Client: My target is a Mycobacterium base excision DNA repair protein of the HhH-GPD family, possibly just one domain of it.

Target sequence: MWPAGEPDGNELLRRLKGLPGFGEQKARIFLALLGKQYGVTPKGWQVAAGEFGQPGTYLSVADIVDAGSLGQVRSHKRQRKAAAKAEGKAPT

Starting antibody Fv: VH: QVQLQQSGTELKKPGASVKISCKATGYKFLIYFMEWIKQRPGHGLEWIGEILPLFGSINYNENFKGKATFTANTSSNTVYMQLSSLTSEDSAVYYCARRDLIRGFDYWGQGTLVTVSA VL: DIVMTQSQKFMSTSVGDRVSVTCKASQNVGYDLAWYQEKPGQSPKTLIYSATSRASGVPDRFTGSASGTDFTLTITNVQSEDLAEYFCQQYHSSSNTFGGGTKLEIK

Modelled complex:
Amino acid sequence: MWPAGEPDGNELLRRLKGLPGFGEQKARIFLALLGKQYGVTPKGWQVAAGEFGQPGTYLSVADIVDAGSLGQVRSHKRQRKAAAKAEGKAPT
Amino acid sequence: QVQLQQSGTELKKPGASVKISCKATGYKFLIYFMEWIKQRPGHGLEWIGEILPLFGSINYNENFKGKATFTANTSSNTVYMQLSSLTSEDSAVYYCARRDLIRGFDYWGQGTLVTVSA
Amino acid sequence: DIVMTQSQKFMSTSVGDRVSVTCKASQNVGYDLAWYQEKPGQSPKTLIYSATSRASGVPDRFTGSASGTDFTLTITNVQSEDLAEYFCQQYHSSSNTFGGGTKLEIK
């Protein structure tokens, strides 16, 4: 049964995760981008986006708005890659 | 206003390749999937695949892997589809369309006719 | 692959009539179904998304319905401008497949 009204954050996340090449993390990042930068803020979108929905962070493309924030996101990704390599896990 | 403007008609010989463009205006190019659809007379519509410019994420219909290749130029808000090793089966009208996450393929380009003949 | 079947390739109707275009999915697609209208010489246009939701600007005489894997586009009070080919399309999984189309002729 199709839910009445507009989809909430969890339903949008489910739709995104159903797309080829969209795993959990890419789907949460895209949902965060839509909410943070494009005004697509269905009920519960921040929680559905997990860590990437948190305001005031520099974790993903959802947080890039200028050269400064780009630099901070790049620095975070390098740190994450280094940490994952040290633990034998693939970076994200 | 959303507009998808495709490149013009192509006449090609078997074995050649062709590159079709789709220029997007009037919306946030990076965050919408761009779809490619093939239409042959008597065969209806066939989904070729999609690209999300933001991530460079590409999904091909399995039937078109090795046939179609997508790229995007984010400076010009343009996506491209290259068709390789053309045969008469590739003669068709090719559409680009924008995918809205909620509303499906909500805007379509005007179509590009590709004719492959000896 | 999910096969979408439109068993009627051609249908004839008259202005003012009610007509139903049907589409059957080979497996469960939920409500992840759209209907497109392609008028002669024009690009396809979205009529219905999510099986039952009308796209912006689409007259309320177009309605979509679903029962299991059976989907229906119903046109009431048919107008002469409804001369077109109608396609269903599923987007439930990692693929998108279209029905074969139904050409609607207006007498």

How does this design sit?

Consultant: All structures and outcomes here are computed from predicted interfaces, not measured. Numbering runs sequentially along each chain, and antibody residues are marked heavy or light.

The heavy chain makes the steady contacts. In CDR-H1, heavy Lys28 and Ile31 rest on target Tyr38, and heavy Phe33 meets target Leu19 and Phe22. In CDR-H2, heavy Leu52, Leu54 and Phe55 gather around target Phe30, while heavy Asn59 touches target Pro20. In CDR-H3, heavy Leu101 meets target Leu16, and heavy Ile102 meets target Pro7.

Client: Call the best design at each point the parent sequence. Does heavy Ile31→Pro/Glu50→Lys/Phe55→Leu with light Ser93→Arg retain, exceed or fall short of its binding?

Consultant: It is predicted to fall far short, with no reliable pose. Heavy Ile31 and Phe55 both cover target Phe30 in the parent, so proline and the smaller leucine may disrupt that patch. The other two positions lack steady contacts, but their new charges could also matter.

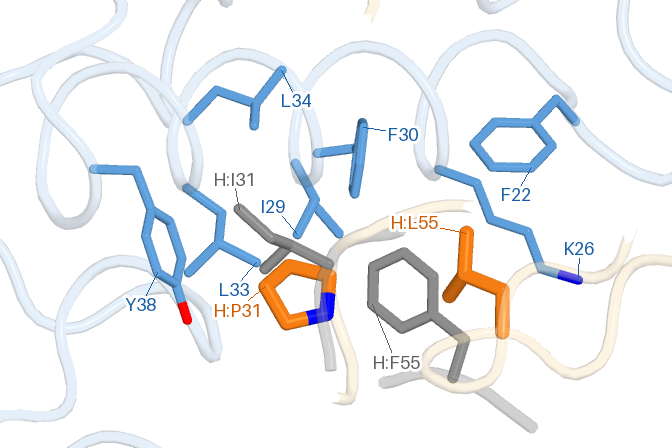
Heavy Phe55→Leu and Ile31→Pro near target Phe22, Phe30 and Tyr38, with old side chains gray, new ones orange and target residues blue. The close-ups each come from a single predicted structure, whose polar contacts are dashed; the description keeps to bonds found in a majority of the models.

Client: Does heavy Ile102→Phe with light His92→Tyr leave the target bound more firmly?

Consultant: No, less firmly, by prediction. In the parent, heavy Ile102 touches target Pro7 and light His92 has no steady partner. The variant's placement is too uncertain to show what either ring does.

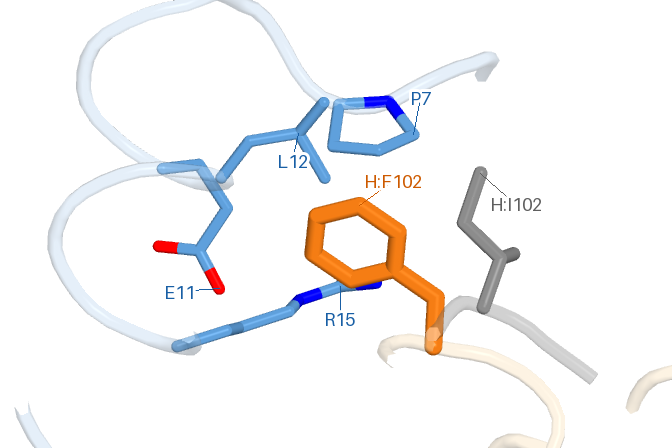
Heavy Ile102→Phe, overlaid on the parent's pose, near target Pro7, Leu12 and Arg15.

Client: Could heavy Lys28→Asn/Ile31→Phe/Phe55→Leu/Ile102→Phe weaken the interaction?

Consultant: Yes, a large loss is predicted, without a dependable pose. All four swaps alter contact residues, including both that rest on target Tyr38. Disturbing so much at once may be the trouble.

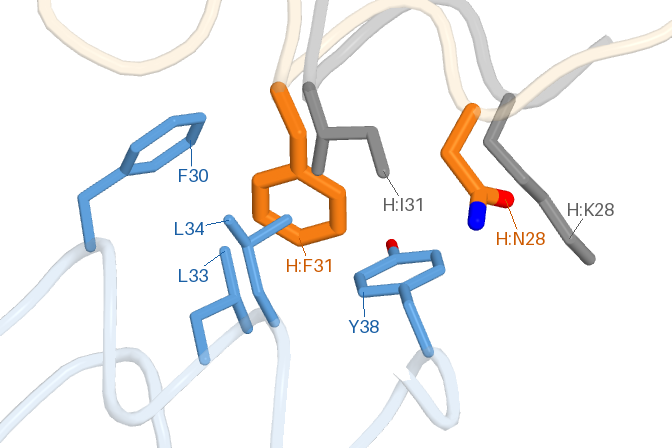
Heavy Ile31→Phe and Lys28→Asn, overlaid on the parent's pose, near target Phe30 and Tyr38.

Client: Where does heavy Ile102→Phe/Arg103→Gly stand against the parent sequence?

Consultant: Its predicted binding falls short, and no convincing pose emerges. Heavy Arg103 has no steady contact to lose. Glycine could loosen CDR-H3, but the contacts offer no explanation.

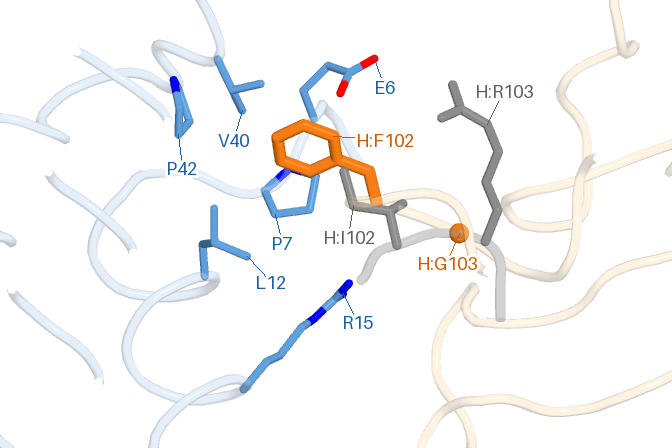
Heavy Ile102→Phe and Arg103→Gly near target Pro7, Leu12 and Arg15.

Client: Is the target held more firmly with heavy Leu54→Val/Ser57→Asn/Ile102→Phe/Phe105→Ile?

Consultant: Yes, more firmly in the prediction, and this becomes the parent sequence. The pose shifts, and heavy Phe102 trades target Pro7 for a broad patch: Trp2, Pro3, Leu12, Arg15, Leu16 and Leu19. A flat ring suits those largely nonpolar surfaces. Heavy Asn57 hydrogen-bonds to target Lys26, which serine only grazed. Heavy Val54 keeps target Phe30 and Val61, while heavy Ile105 makes no steady contact.

Since phenylalanine at heavy 102 also appears in three poorer variants, any benefit probably depends on the accompanying swaps.

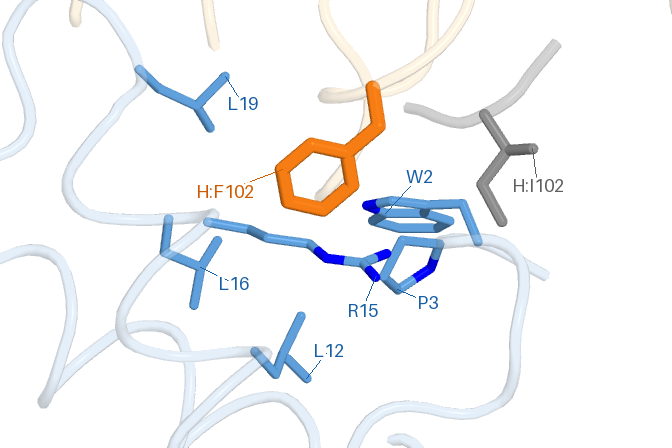
Heavy Ile102→Phe near target Trp2, Leu12, Arg15, Leu16 and Leu19, with the old binder overlaid on the new pose.

Client: Might heavy Lys28→Ile/Val54→Trp weaken the interaction?

Consultant: Yes, the prediction is weaker. Heavy Ile28 still meets target Tyr38, and heavy Trp54 adds target Leu33. But heavy Phe55 loses target Ile29, and heavy Tyr32 and Leu101 lose target Trp2. Despite gains elsewhere, the bulky ring may nudge its neighbors out of place.

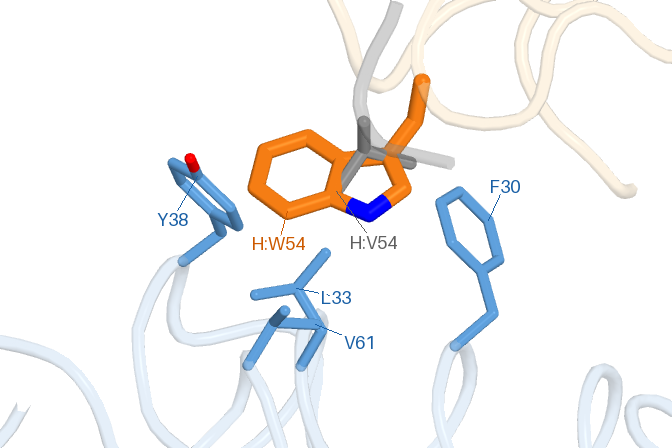
Heavy Val54→Trp near target Phe30, Leu33 and Val61.

Client: How does heavy Phe55→Tyr/Leu101→Arg/Arg103→Ala with light Ser94→Asn compare?

Consultant: Predicted binding falls far short, with no trustworthy pose. The parent's heavy Phe55 lies against target Phe22, Lys26, Ile29 and Phe30, and heavy Leu101 against target Trp2, Leu19 and Phe30. A hydroxyl and a charge probably suit these greasy sites poorly. Alanine also cannot reproduce heavy Arg103's hydrogen bond to the target Met1 backbone, and the light swap alters a contact with target Pro20.

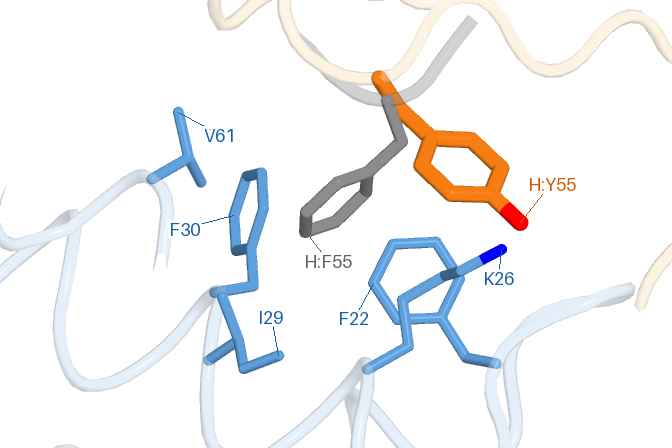
Heavy Phe55→Tyr, overlaid on the parent's pose, near target Phe22, Lys26, Ile29 and Phe30.

Client: Does heavy Lys28→Ile/Leu101→Asp give a firmer hold?

Consultant: No, a much looser one is predicted, and the pose is uncertain. Isoleucine at heavy 28 can still reach target Tyr38, as seen earlier, so I suspect the aspartate. Burying a carboxylate against target Leu19 and Phe30 would cost it its water without supplying a partner.

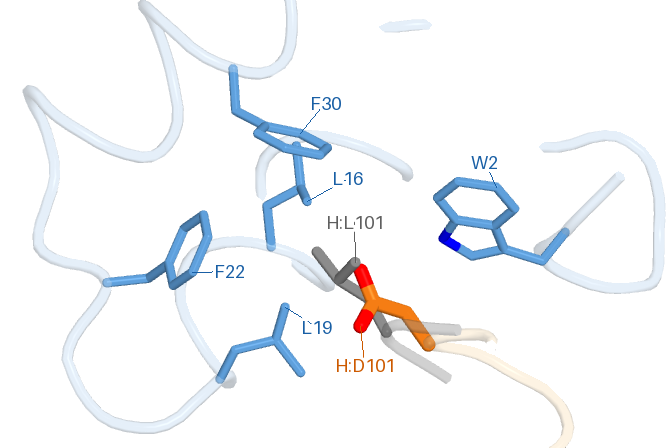
Heavy Leu101→Asp, overlaid on the parent's pose, near target Trp2, Leu19 and Phe30.

Client: Could heavy Ile31→Ser/Tyr32→Val/Phe102→Val/Arg103→Lys weaken binding?

Consultant: Yes, greatly, according to the prediction. The pose shifts, and heavy Val102 reaches only target Pro7 and Leu12. Heavy Ser31 gains a hydrogen bond to target Tyr38 but gives up Trp2 and Phe30. Heavy Val32 and Lys103 lack steady contacts, and heavy Leu101 loses its former partners. The new bond apparently cannot repay so much lost nonpolar packing.

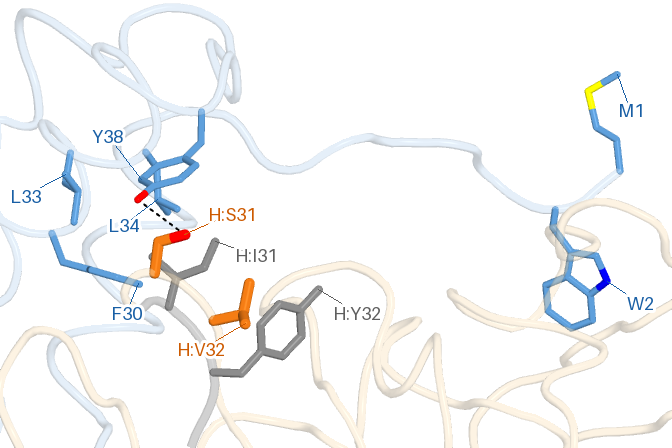
Heavy Ile31→Ser and Tyr32→Val near target Trp2, Phe30 and Tyr38.

Client: Does heavy Ile31→Val/Asn59→Asp/Leu101→Val/Arg103→Gly retain, exceed or fall short of the parent's binding?

Consultant: It is predicted to roughly retain it, so the parent sequence stays. Both valines lose target Trp2 but keep Phe30, with heavy Val31 also on target Leu33 and Tyr38, and heavy Val101 on target Leu19. Heavy Asp59 only brushes target Pro20, as before. The bond to target Met1 disappears, suggesting it is dispensable while the hydrophobic center holds.

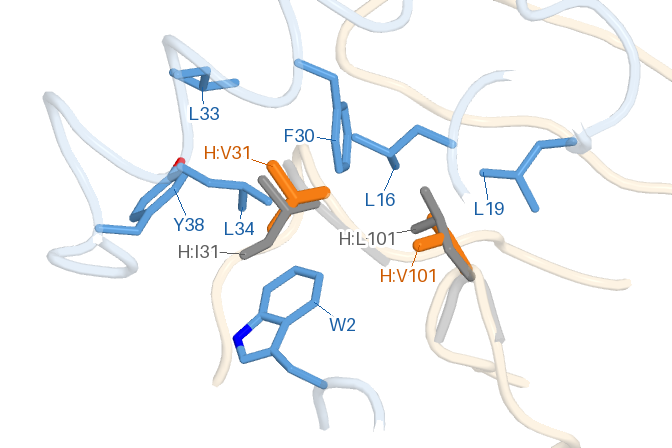
Heavy Ile31→Val and Leu101→Val near target Leu19, Phe30 and Tyr38.

Client: Would heavy Ile31→Phe/Asp100→Ser/Leu101→Phe/Phe102→His bind more firmly?

Consultant: No, less firmly, as modelled. In a shifted pose, heavy Phe101 takes over target Leu12, Arg15, Leu16 and Leu19, leaving the more polar heavy His102 on target Val40. Heavy Phe31 leaves target Phe30, and heavy Ser100 loses target Trp2. Filling the patch from the neighboring position seems insufficient here.

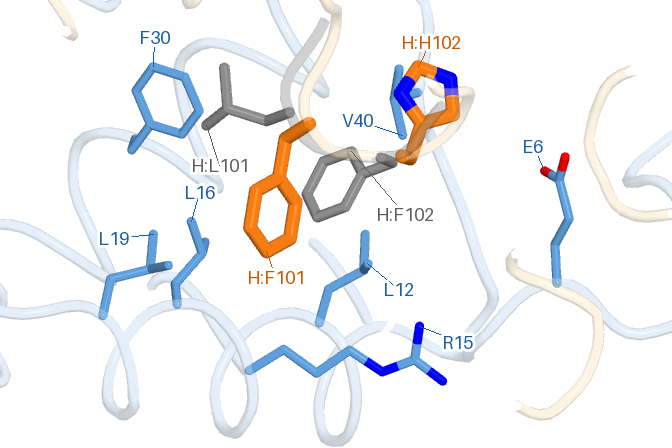
Heavy Leu101→Phe and Phe102→His near target Leu12, Leu16 and Val40, with the old binder overlaid on the new pose.

Client: Could heavy Tyr32→Ser/Val54→Leu/Asn57→Ser/Arg103→Gly weaken the interaction?

Consultant: Yes, a large drop is predicted. Heavy Ser57 loses the hydrogen bond to target Lys26, heavy Leu54 exchanges target Val61 for Leu33, and heavy Phe55 slips off target Ile29. Heavy Ser32 and Gly103 lose target Trp2 and Met1, respectively. With that glycine tolerated earlier, undoing the two CDR-H2 swaps is a plausible cause, though they are not tested alone.

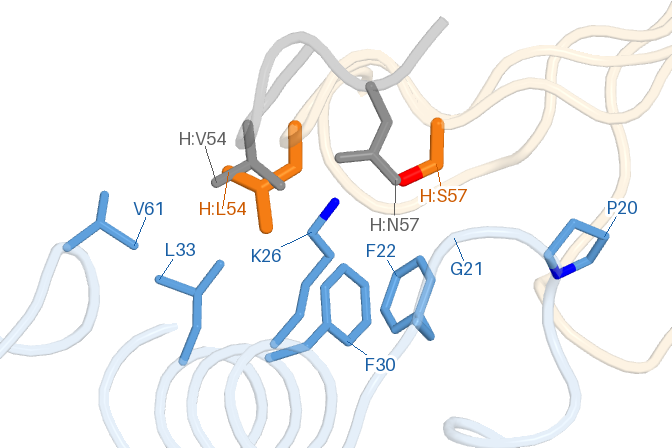
Heavy Val54→Leu and Asn57→Ser near target Lys26, Phe30 and Val61.

Client: How does heavy Val54→Thr/Leu101→Ile/Phe102→Leu/Arg103→Asn measure up?

Consultant: Its predicted binding falls short. Heavy Ile101 keeps leucine's partners and adds target Leu16, but heavy Leu102 holds only target Arg15. Heavy Thr54 loses target Val61, and heavy Asn103 merely skims target Met1. Being hydrophobic may not be enough at heavy 102 without a ring's breadth.

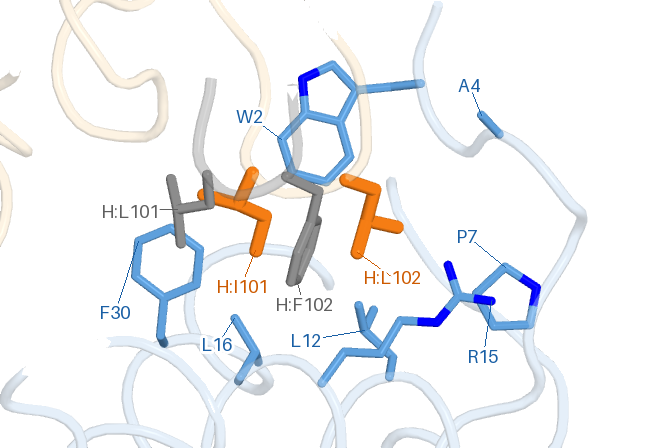
Heavy Phe102→Leu and Leu101→Ile near target Leu12, Arg15, Leu16 and Phe30.

Client: Is the target bound more firmly with heavy Gly104→Pro and light Asn96→Lys?

Consultant: Yes, a firmer hold is predicted, making this the parent sequence. The contacts do not explain it: neither position steadily touches the target before or after, heavy Tyr32 loses target Trp2, and heavy Asn57's bond to target Lys26 drops out. Proline may stiffen CDR-H3 in a useful shape, but the lysine in CDR-L3 could equally contribute.

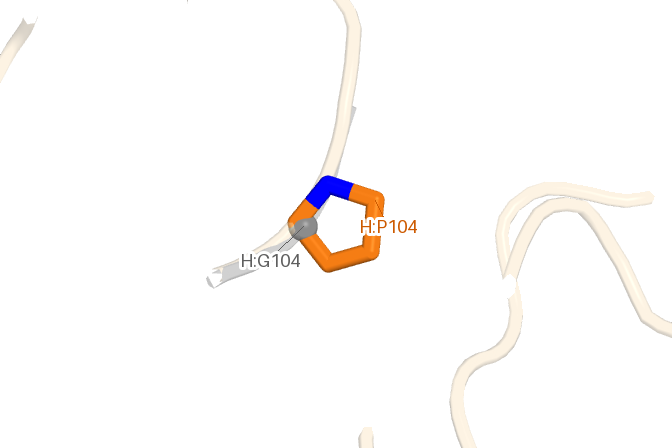
Heavy Gly104→Pro, with no target residue close enough to draw.

Client: Might heavy Lys28→Arg/Leu30→Gly/Phe55→Tyr/Asn59→Asp weaken binding?

Consultant: Yes, the predicted loss is large, and no pose is dependable. The first two swaps alter CDR-H1 beside target Tyr38. Aspartate at heavy 59, near target Pro20, was tolerated before. Tyrosine at heavy 55 again brings a hydroxyl toward target Ile29 and Phe30, making it one suspect.

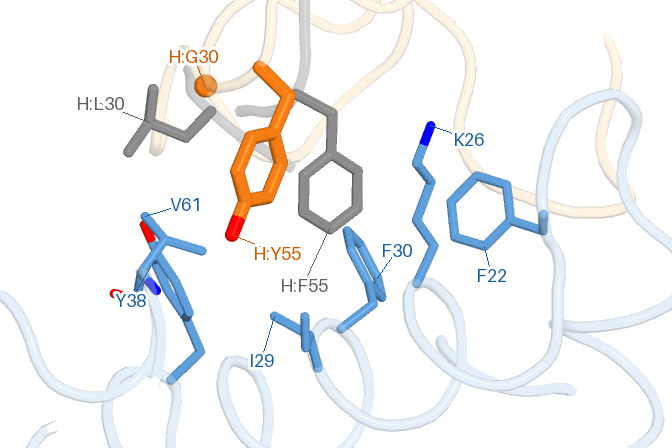
Heavy Phe55→Tyr and Leu30→Gly, overlaid on the parent's pose, near target Ile29, Phe30 and Tyr38.

Client: Does heavy Tyr32→Ser/Asp100→Arg retain, exceed or fall short of the parent's binding?

Consultant: It is predicted to exceed it, and both swaps carry forward. Heavy 32 has no steady contact either way, and heavy Arg100 just grazes target Met1, whereas aspartate lay against target Trp2. Elsewhere, heavy Ile31 gains target Leu34, heavy Leu52 gains target Phe30 as heavy Val54 releases it, and heavy Phe55 gains target Val61. The benefit may be indirect, with the loops settling better onto the hydrophobic surface.

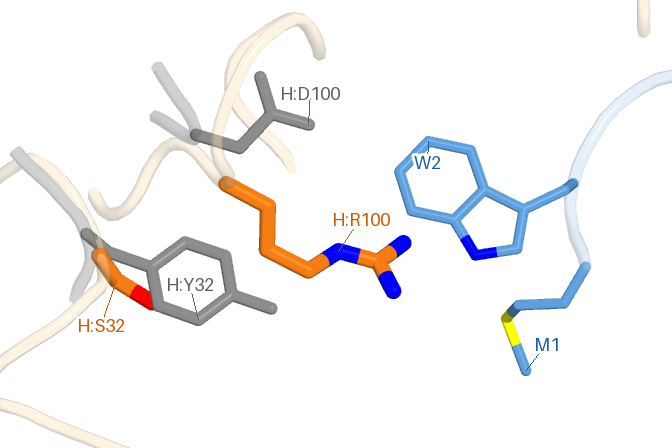
Heavy Asp100→Arg and Tyr32→Ser near target Met1 and Trp2.

Client: Does heavy Lys28→Met/Leu52→Phe/Phe55→Tyr/Asn57→Thr tighten the hold?

Consultant: No, it is predicted to be far looser. Heavy Tyr55 hydrogen-bonds to the backbone of target Lys26 and Phe30 but loses target Val61. Heavy Thr57 forfeits the bonds that asparagine makes in this parent to target Lys26 and the Pro20 backbone. Heavy Phe52 keeps the same partners, and heavy Met28 adds target Met1. The new contacts apparently fail to offset the disturbed CDR-H2 fit.

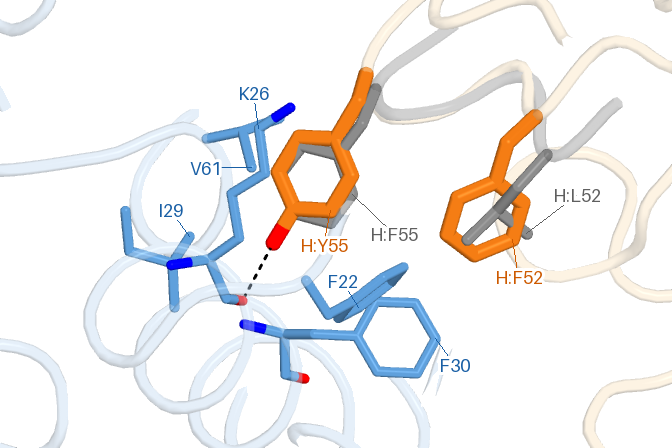
Heavy Phe55→Tyr and Leu52→Phe near target Phe22, Lys26, Phe30 and Val61.

Client: Which design is best overall?

Consultant: The one carrying heavy Tyr32→Ser/Leu54→Val/Ser57→Asn/Asp100→Arg/Ile102→Phe/Gly104→Pro/Phe105→Ile and light Asn96→Lys. Its predicted binding is far better than the start's, with a confidently modelled interface.

Final sequence: VH: QVQLQQSGTELKKPGASVKISCKATGYKFLISFMEWIKQRPGHGLEWIGEILPVFGNINYNENFKGKATFTANTSSNTVYMQLSSLTSEDSAVYYCARRRLFRPIDYWGQGTLVTVSA VL: DIVMTQSQKFMSTSVGDRVSVTCKASQNVGYDLAWYQEKPGQSPKTLIYSATSRASGVPDRFTGSASGTDFTLTITNVQSEDLAEYFCQQYHSSSKTFGGGTKLEIK

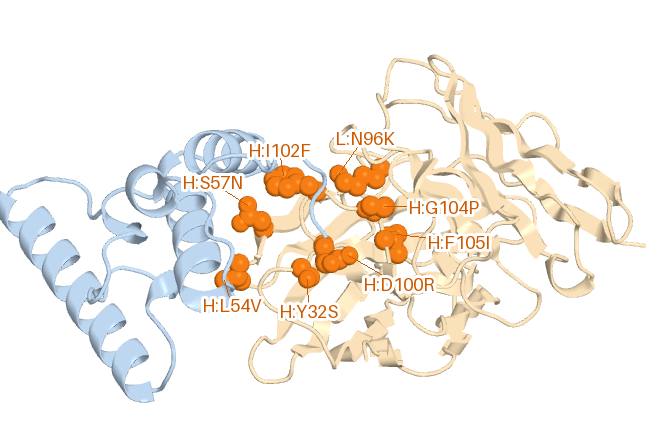
The whole final complex, with the target pale blue, the binder pale orange and side chains that differ from the start as orange spheres.

Client: What does this target want from a binder?

Consultant: The predictions favor nonpolar coverage of two adjoining areas. Around target Phe22, Ile29, Phe30 and Val61, they favor phenylalanine at heavy 55, flanked by heavy Leu52 and a compact heavy Val54, with isoleucine or valine at heavy 31 bridging to target Tyr38. Around target Leu12, Arg15, Leu16 and Leu19, they favor phenylalanine at heavy 102, given suitable accompanying swaps, beside an aliphatic heavy 101.

At the rim, they favor heavy Asn57 for hydrogen bonds to target Lys26 and the Pro20 backbone, with heavy Lys28 on target Tyr38. The pairs heavy Pro104 with light Lys96, and heavy Ser32 with heavy Arg100, seem to help indirectly.

They disfavor charge at heavy 101, tyrosine or leucine at heavy 55, tryptophan at heavy 54, and replacing heavy Phe102 with something smaller or more polar. Because the swaps come in groups, each of these single-position preferences remains an inference.